# Designing an antibody Fv against a Seven-in-absentia TRAF-like domain

The target is the Seven-in-absentia protein TRAF-like domain-containing protein from Mesangiospermae.

Target sequence: MVFNCFGRQFCLHFEAFQLGMAPSYMAFLRFMGDDNEAKKFSYSLEVGGNGRKLIWQGIPRSIRDGHRKVRDSQDGAGLIIQRSLALYFSGGYRQELKLRVTGRILKEE

Starting antibody, numbered sequentially along each chain: VH: QITLKESGPTLVKPTQTLTLTCTVSGFSFSLLQVHWIRQPPGKALEWLGVIYLDDKKSYNAAFMSRLTITKDNSKNQVVLTMNNMDPVDTATYYCARARPGHQPAHYWGQGTLVTVSS VL: DIQMTQSPSSLSASVGDRVTITCKASQDVFYFLAWYQQKPGKAPKLLIYDASKRNTGVPDRFSGSGYGTDFTFTISSLQPEDIATYFCQQQVLTTSTFGQGTKLEIK

Backbone model:
Amino acid sequence: MVFNCFGRQFCLHFEAFQLGMAPSYMAFLRFMGDDNEAKKFSYSLEVGGNGRKLIWQGIPRSIRDGHRKVRDSQDGAGLIIQRSLALYFSGGYRQELKLRVTGRILKEE
Amino acid sequence: QITLKESGPTLVKPTQTLTLTCTVSGFSFSLLQVHWIRQPPGKALEWLGVIYLDDKKSYNAAFMSRLTITKDNSKNQVVLTMNNMDPVDTATYYCARARPGHQPAHYWGQGTLVTVSS
Amino acid sequence: DIQMTQSPSSLSASVGDRVTITCKASQDVFYFLAWYQQKPGKAPKLLIYDASKRNTGVPDRFSGSGYGTDFTFTISSLQPEDIATYFCQQQVLTTSTFGQGTKLEIK
Repeated sequence: MVFNCFGRQFCLHFEAFQLGMAPSYMAFLRFMGDDNEAKKFSYSLEVGGNGRKLIWQGIPRSIRDGHRKVRDSQDGAGLIIQRSLALYFSGGYRQELKLRVTGRILKEE
Repeated sequence: QITLKESGPTLVKPTQTLTLTCTVSGFSFSLLQVHWIRQPPGKALEWLGVIYLDDKKSYNAAFMSRLTITKDNSKNQVVLTMNNMDPVDTATYYCARARPGHQPAHYWGQGTLVTVSS
Repeated sequence: DIQMTQSPSSLSASVGDRVTITCKASQDVFYFLAWYQQKPGKAPKLLIYDASKRNTGVPDRFSGSGYGTDFTFTISSLQPEDIATYFCQQQVLTTSTFGQGTKLEIK
């Protein structure tokens, strides 16, 4: 999903993967520009449901970033949610996961 | 790199309002997710609240009726305001900042002791 | 509100001993559990986050484990500089709670 903000383009990624023995999901924002430009922005992601929410904050990853740290145990790479937490937000026992991810992009001064 | 420093009064009378300022310096994410935590002398740490970069806030339910956290990005400052102070609120007050992500506080100020007495 | 209960409240051990501290949550905190070290007159220092991950620069004698409601913090070989109070903290959602602390003494 592509967003236009501050005259620039950002892409939201959502991926499923295994983190050790736990099925997990990752959401993160990529920026259509280089690393130096990406550092001028920050974003937050909010995931919620069942009257609860979790907030994650970080910087977008440049589209030109060649590192593949998404599946390494990385701090700040993106919002990682283990399946048990995703099910909790979905009402506890659904076969189909329903996550509402909302976000906000900010430009640093 | 990233440093935090609490400033404000060290003595407050009962019923008065406490205002503490946390000045954050460092790289471009100086105000990214700032927490306030306090510690009464000889007692446990007590989480007060957090302000996020986008001005969203979350407070400890026990304090939310008299607690406000605000920020001023132009001054790199986060402000704690606590109304109706009582002697039981005597504590060392810390501001602290998490690293990017959903992480516990990593960068801590030195703390400031606030005494509430007549 | 999620209550965090640490055991023991205080502990005395000899240099070289294996030290274990536990933390129990009143509700599921998944892996959102941290351990801090606090020396007298100083701010807390983050040692362990996400239940088991050592923070940058933390010696490998410090470790954590657990998931859900039951968590363990371990010092594999106690050193003199490890005299401190240790706290667990949950931050499962947008709020946080600390345990009451465990005072660790040598001797």

Every structure and outcome here is a prediction, and none comes from measurement.

## Heavy-chain CDR-H1 and CDR-H2

Is swapping heavy-chain Tyr52 to Thr deleterious to binding?

Yes, it is predicted to be deleterious, so the starting antibody remains the working design. This CDR-H2 tyrosine lies against Ile55 and Gln57 on a target strand. Threonine is probably too short to cover that surface, although the variant cannot be placed reliably enough to tell.

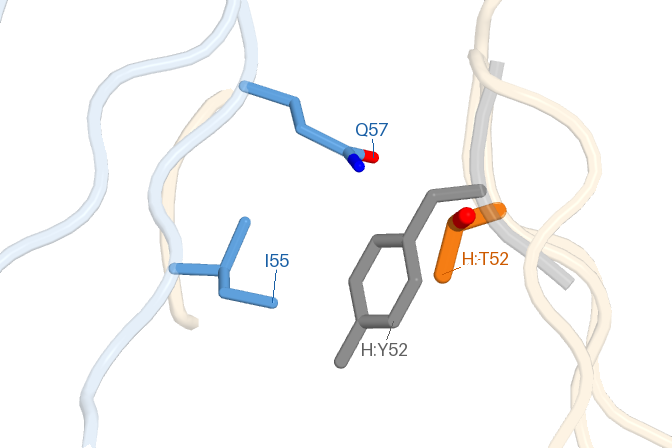
Heavy-chain Tyr52 to Thr beside target Ile55 and Gln57, with the old side chain gray, the new one orange and target residues blue. Only one of the repeated predictions is pictured each time, with dashes for its possible hydrogen bonds; the text counts only contacts that most of the models share.

Does the heavy-chain Phe29 to His variant bind less or more avidly than the working design?

More avidly, by prediction, and the swap is kept. In CDR-H1, phenylalanine rests on target Ser42 and Ile59. Histidine touches target Lys39, Ile59 and Glu108 and hydrogen-bonds to the backbone of Lys39 and Phe41. The heavy-chain Leu53 backbone also gains a bond to target Gln57. A ring with polar nitrogens seems to suit this exposed backbone.

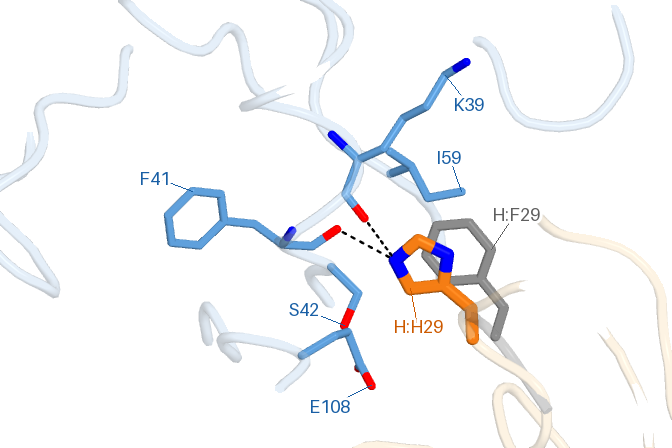
Heavy-chain Phe29 to His among target Lys39, Phe41, Ser42, Ile59 and Glu108.

Compared with the working design, does heavy-chain Leu32 to Arg improve binding?

No, predicted binding declines sharply, and leucine stays. This CDR-H1 residue sits against target Gln57. A long, charged arginine may not fit there, but the variant yields no trustworthy structure to confirm it.

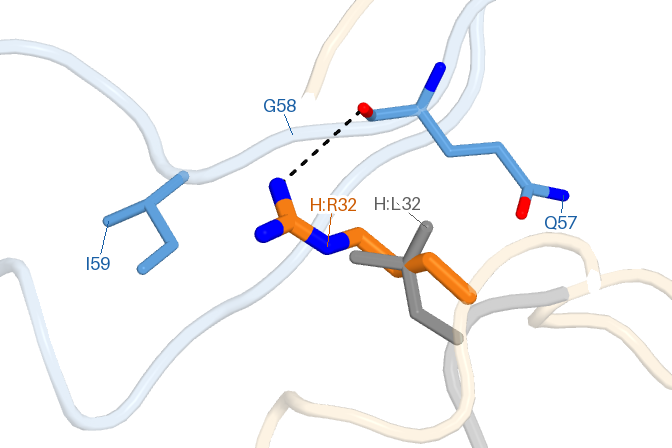
Heavy-chain Leu32 to Arg near target Gln57, Gly58 and Ile59.

## CDR-L1 and CDR-H1

In which direction, if any, does light-chain Phe30 to Asp move binding?

Downward: modelled binding deteriorates, and the swap is dropped. The CDR-L1 phenylalanine covers Ser84, Leu85 and Tyr88 on a target helix, whereas aspartate only grazes target Gln82, Ser84 and Leu85. A short, charged group is probably a poor partner for this largely hydrophobic patch.

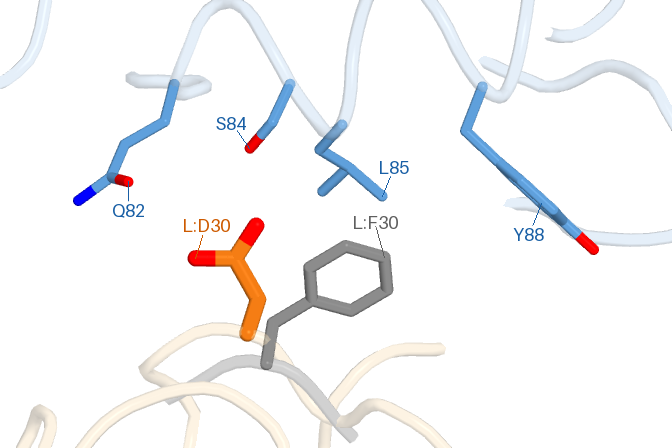
Light-chain Phe30 to Asp facing target Gln82, Ser84, Leu85 and Tyr88.

Does heavy-chain His29 to Ala make the antibody bind better?

No, it is predicted to bind far worse, so histidine is retained. No dependable arrangement of the complex emerges. Alanine's methyl group cannot hydrogen-bond to the backbone of target Lys39 and Phe41, and losing both those bonds and the ring's bulk plausibly explains the drop.

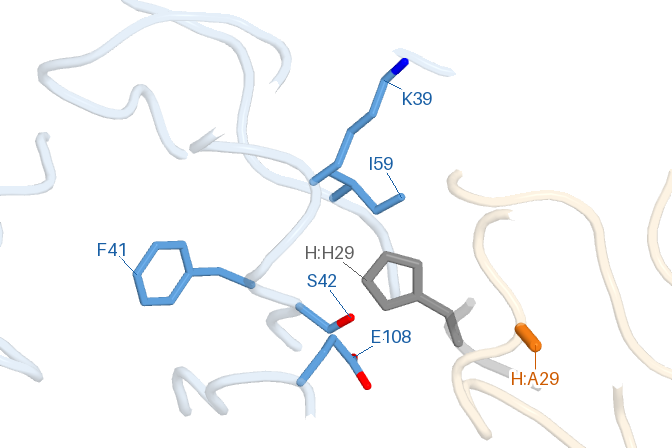
Heavy-chain His29 to Ala with target Lys39, Phe41, Ser42, Ile59 and Glu108.

How does heavy-chain Leu32 to Thr change affinity?

It is predicted to lower it, and leucine again stays. Threonine keeps the contact with target Gln57 and adds a hydrogen bond, while heavy-chain Ser30 gains bonds to target Glu108. However, heavy-chain His29, Gly101 and His102 lose their bonds to the target backbone at Phe41, Gln57 and Ile55, respectively. Those backbone bonds may be worth more than the new ones.

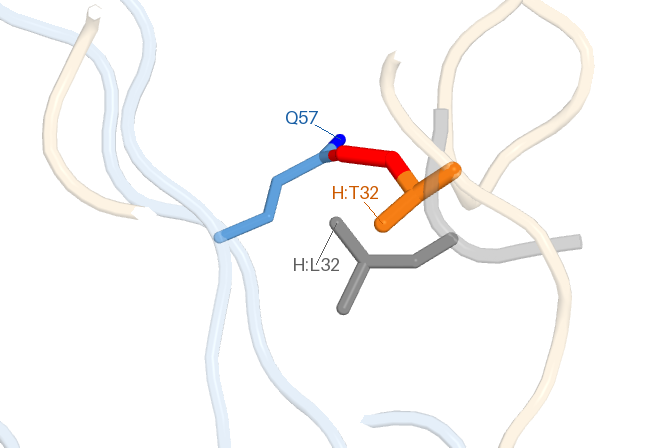
Heavy-chain Leu32 to Thr next to target Gln57.

Is light-chain Tyr31 to Leu harmful to binding?

No, it is predicted to be neutral, and the working design keeps tyrosine. This CDR-L1 ring leans on target Gln82, which leucine scarcely reaches. That contact appears to contribute little.

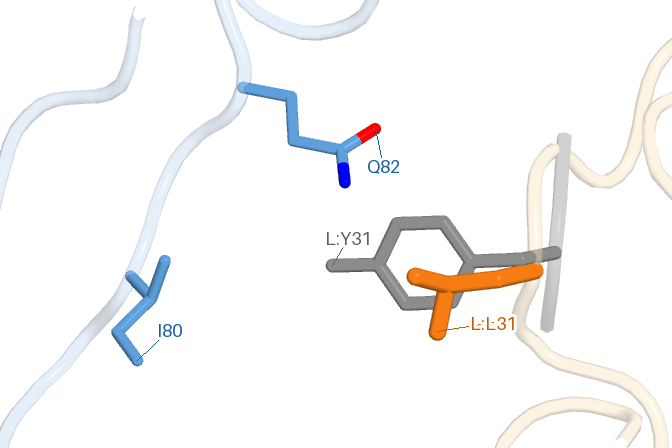
Light-chain Tyr31 to Leu alongside target Ile80 and Gln82.

Would the light-chain Phe30 to Trp variant bind less or more avidly than the working design?

About equally avidly in the model, so phenylalanine remains. Tryptophan covers the same target residues, Ser84, Leu85 and Tyr88, and adds a hydrogen bond to Ser84, but light-chain Leu93 loses touch with target Phe89. Together with the aspartate result, this suggests that covering the helix matters and that either ring will do.

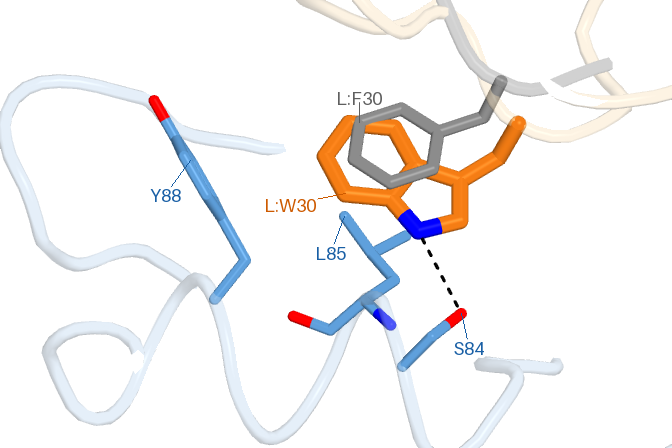
Light-chain Phe30 to Trp against target Ser84, Leu85 and Tyr88.

## Loops along the target's strands

Does the heavy-chain Leu53 to Ser variant improve on the working design's binding?

No, computed binding is on a par, and the swap is not adopted. Both residues bond to target Gln57 through the CDR-H2 backbone. Serine gives up leucine's contact with target Leu106 and makes a second bond to Gln57, apparently an even exchange.

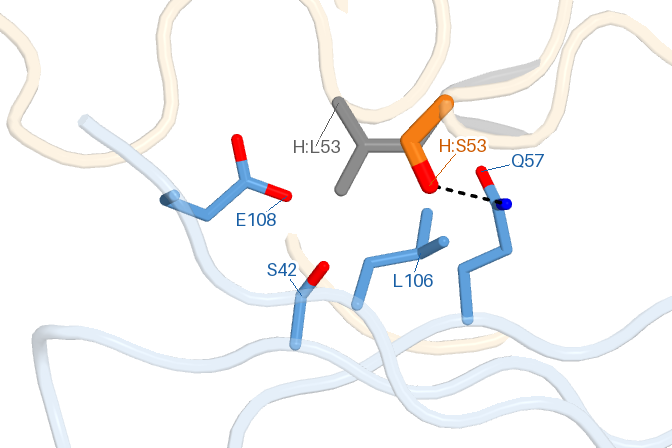
Heavy-chain Leu53 to Ser near target Ser42, Gln57, Leu106 and Glu108.

For light-chain Thr94 to Val, what is the direction of any change in binding?

No clear change is predicted, and threonine stays. This CDR-L3 residue contacts target Lys53 and Ile55; valine keeps both and adds Leu54. The two side chains have similar branched shapes, which may matter more here than the hydroxyl.

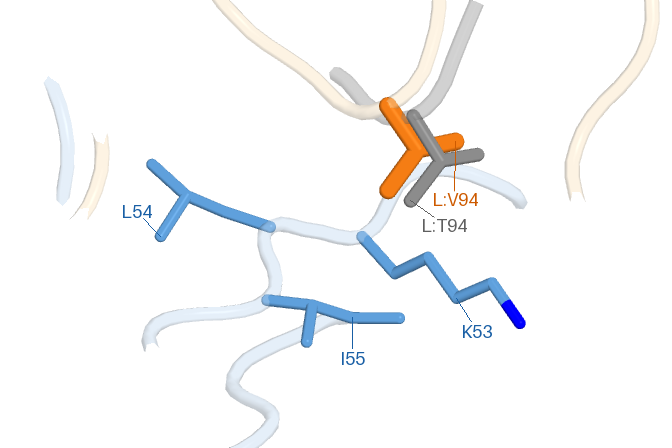
Light-chain Thr94 to Val beside target Lys53, Leu54 and Ile55.

Does heavy-chain Pro100 to Trp make the antibody bind better?

Yes, predicted binding goes up, and tryptophan joins the working design. The CDR-H3 proline only brushes target Gln57, Gly58, Asp75 and Gly76. Tryptophan spreads over target Ser42, Gln57, Gly58 and Ile59, probably using the room that glycine leaves. This seems to outweigh heavy-chain His29 losing its packing against target Lys39 and its bond to Phe41.

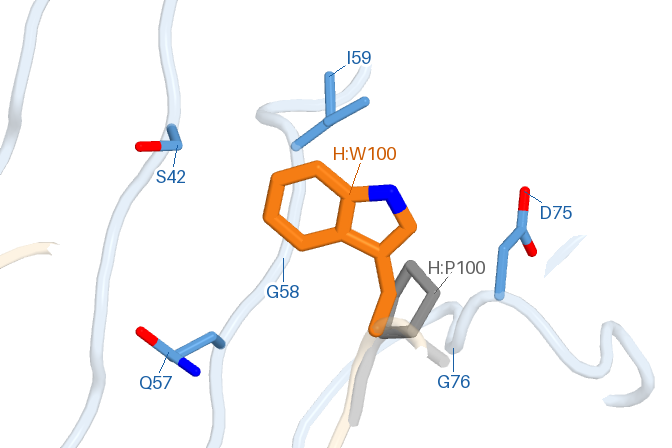
Heavy-chain Pro100 to Trp with target Ser42, Gln57, Gly58, Ile59, Asp75 and Gly76.

## The light-chain framework and CDR-L3

What does light-chain Tyr49 to Gln do to affinity?

It is expected to lower it, so this framework tyrosine is retained. Both residues hydrogen-bond to Gln74 in a target loop, and glutamine also nestles against it. Light-chain Phe32, however, loses its hydrophobic contact with target Leu54, so the cost may be indirect.

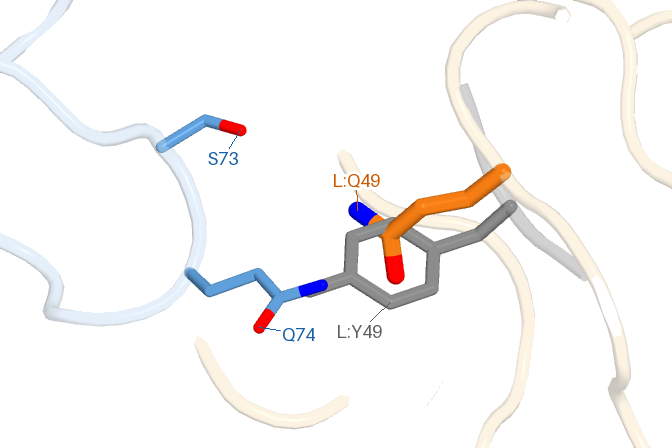
Light-chain Tyr49 to Gln near target Ser73 and Gln74.

Is light-chain Leu93 to Phe deleterious to binding?

No, it is predicted to be advantageous and is carried forward. Both residues contact Arg52 and Lys53 on a target strand and Tyr88 and Phe89 on the neighboring helix, so their partners alone do not explain the gain. The larger CDR-L3 ring may fit more snugly between them, and a new hydrogen bond from heavy-chain Gln33 to target Gln57 may also help.

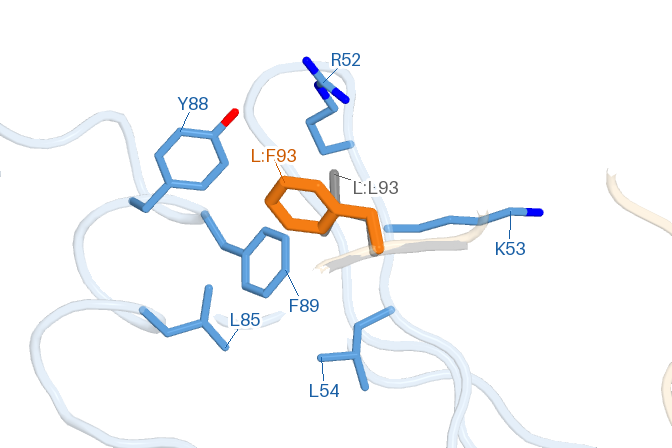
Light-chain Leu93 to Phe among target Arg52, Lys53, Tyr88 and Phe89.

## CDR-H2, CDR-H3 and CDR-L3

Does the heavy-chain Asp54 to Asn variant bind less or more avidly than the working design?

About equally avidly, by prediction, and aspartate stays. Asparagine preserves the CDR-H2 hydrogen bond to target Ser44, and trades contact with target Leu106 for a bond from its own backbone to Arg104. Elsewhere, the heavy-chain Leu32 backbone replaces heavy-chain Gln33 in bonding to target Gln57, and heavy-chain Lys56 settles against target Glu46 but nears the like-charged Lys53. These shifts seem to cancel, suggesting that aspartate's charge is dispensable.

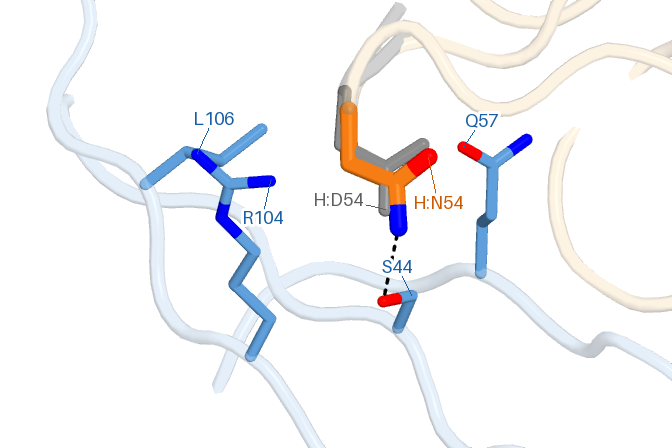
Heavy-chain Asp54 to Asn with target Ser44, Gln57, Arg104 and Leu106.

Relative to the working design, does heavy-chain Gly101 to Arg improve binding?

No, modelled binding declines steeply, and glycine is kept. This CDR-H3 glycine forms a backbone-to-backbone hydrogen bond with target Gln57. Arginine reaches target Trp56 but forfeits that bond, and heavy-chain Gln33 and Trp100 lose their contacts with Gln57 too. Having no side chain probably lets glycine bring the loop close to the strand.

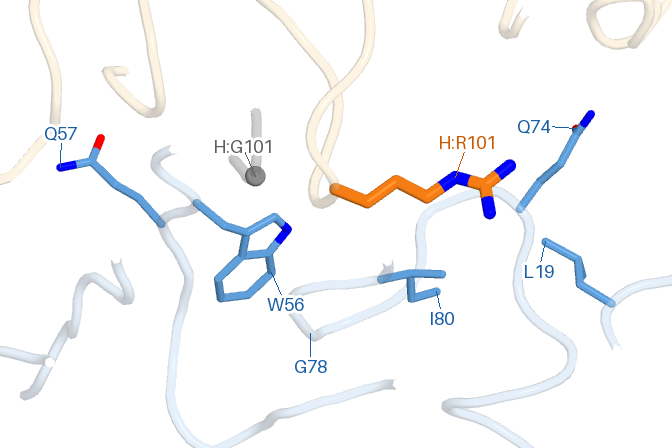
Heavy-chain Gly101 to Arg near target Leu19, Trp56, Gln57 and Ile80.

Which way, if either, does light-chain Phe93 to Tyr shift binding?

Neither way appreciably, according to the prediction, so phenylalanine remains. Both rings contact target Arg52, Lys53, Tyr88 and Phe89. The added hydroxyl finds no bonding partner on the target and seems simply to be tolerated.

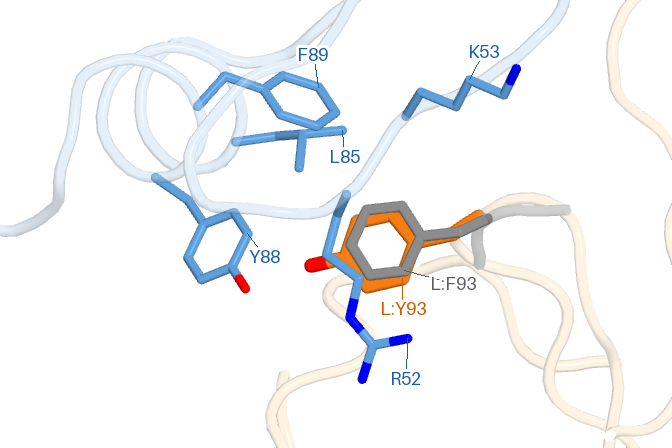
Light-chain Phe93 to Tyr among target Arg52, Lys53, Leu85, Tyr88 and Phe89.

## The whole interface

The best design combines heavy-chain Phe29 to His, heavy-chain Pro100 to Trp and light-chain Leu93 to Phe. It is predicted to bind far better than the starting antibody, and its interface is modelled with confidence.

Final sequence: VH: QITLKESGPTLVKPTQTLTLTCTVSGFSHSLLQVHWIRQPPGKALEWLGVIYLDDKKSYNAAFMSRLTITKDNSKNQVVLTMNNMDPVDTATYYCARARWGHQPAHYWGQGTLVTVSS VL: DIQMTQSPSSLSASVGDRVTITCKASQDVFYFLAWYQQKPGKAPKLLIYDASKRNTGVPDRFSGSGYGTDFTFTISSLQPEDIATYFCQQQVFTTSTFGQGTKLEIK

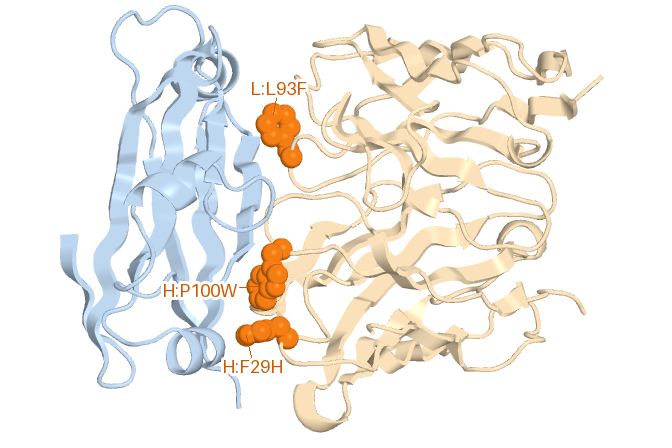
The final complex, with the target pale blue, the antibody pale orange and the changed side chains as orange spheres.

The predictions favor a heavy chain that fits closely along the target strand carrying Ile55 and Gln57. Heavy-chain Gly101 and His102 bond to its backbone, while Tyr52, Leu32 and the broad ring of Trp100 cover it. Nearby, heavy-chain position 29 fares best with histidine, a polar ring that reaches the backbone of target Lys39.

On the light chain, they favor aromatic rings against the target helix: Phe or Trp at position 30, and Phe or Tyr at 93. Framework Tyr49 is also preferred to glutamine. Light-chain positions 31 and 94 and heavy-chain positions 53 and 54 each tolerate the one alternative tried.

The predictions argue most strongly against arginine at heavy-chain 32 or 101 and alanine at heavy-chain 29. They also disfavor threonine at heavy-chain 32 or 52 and aspartate at light-chain 30. An added contact appears to be a poor bargain when it costs the backbone bond between CDR-H3 and target Gln57.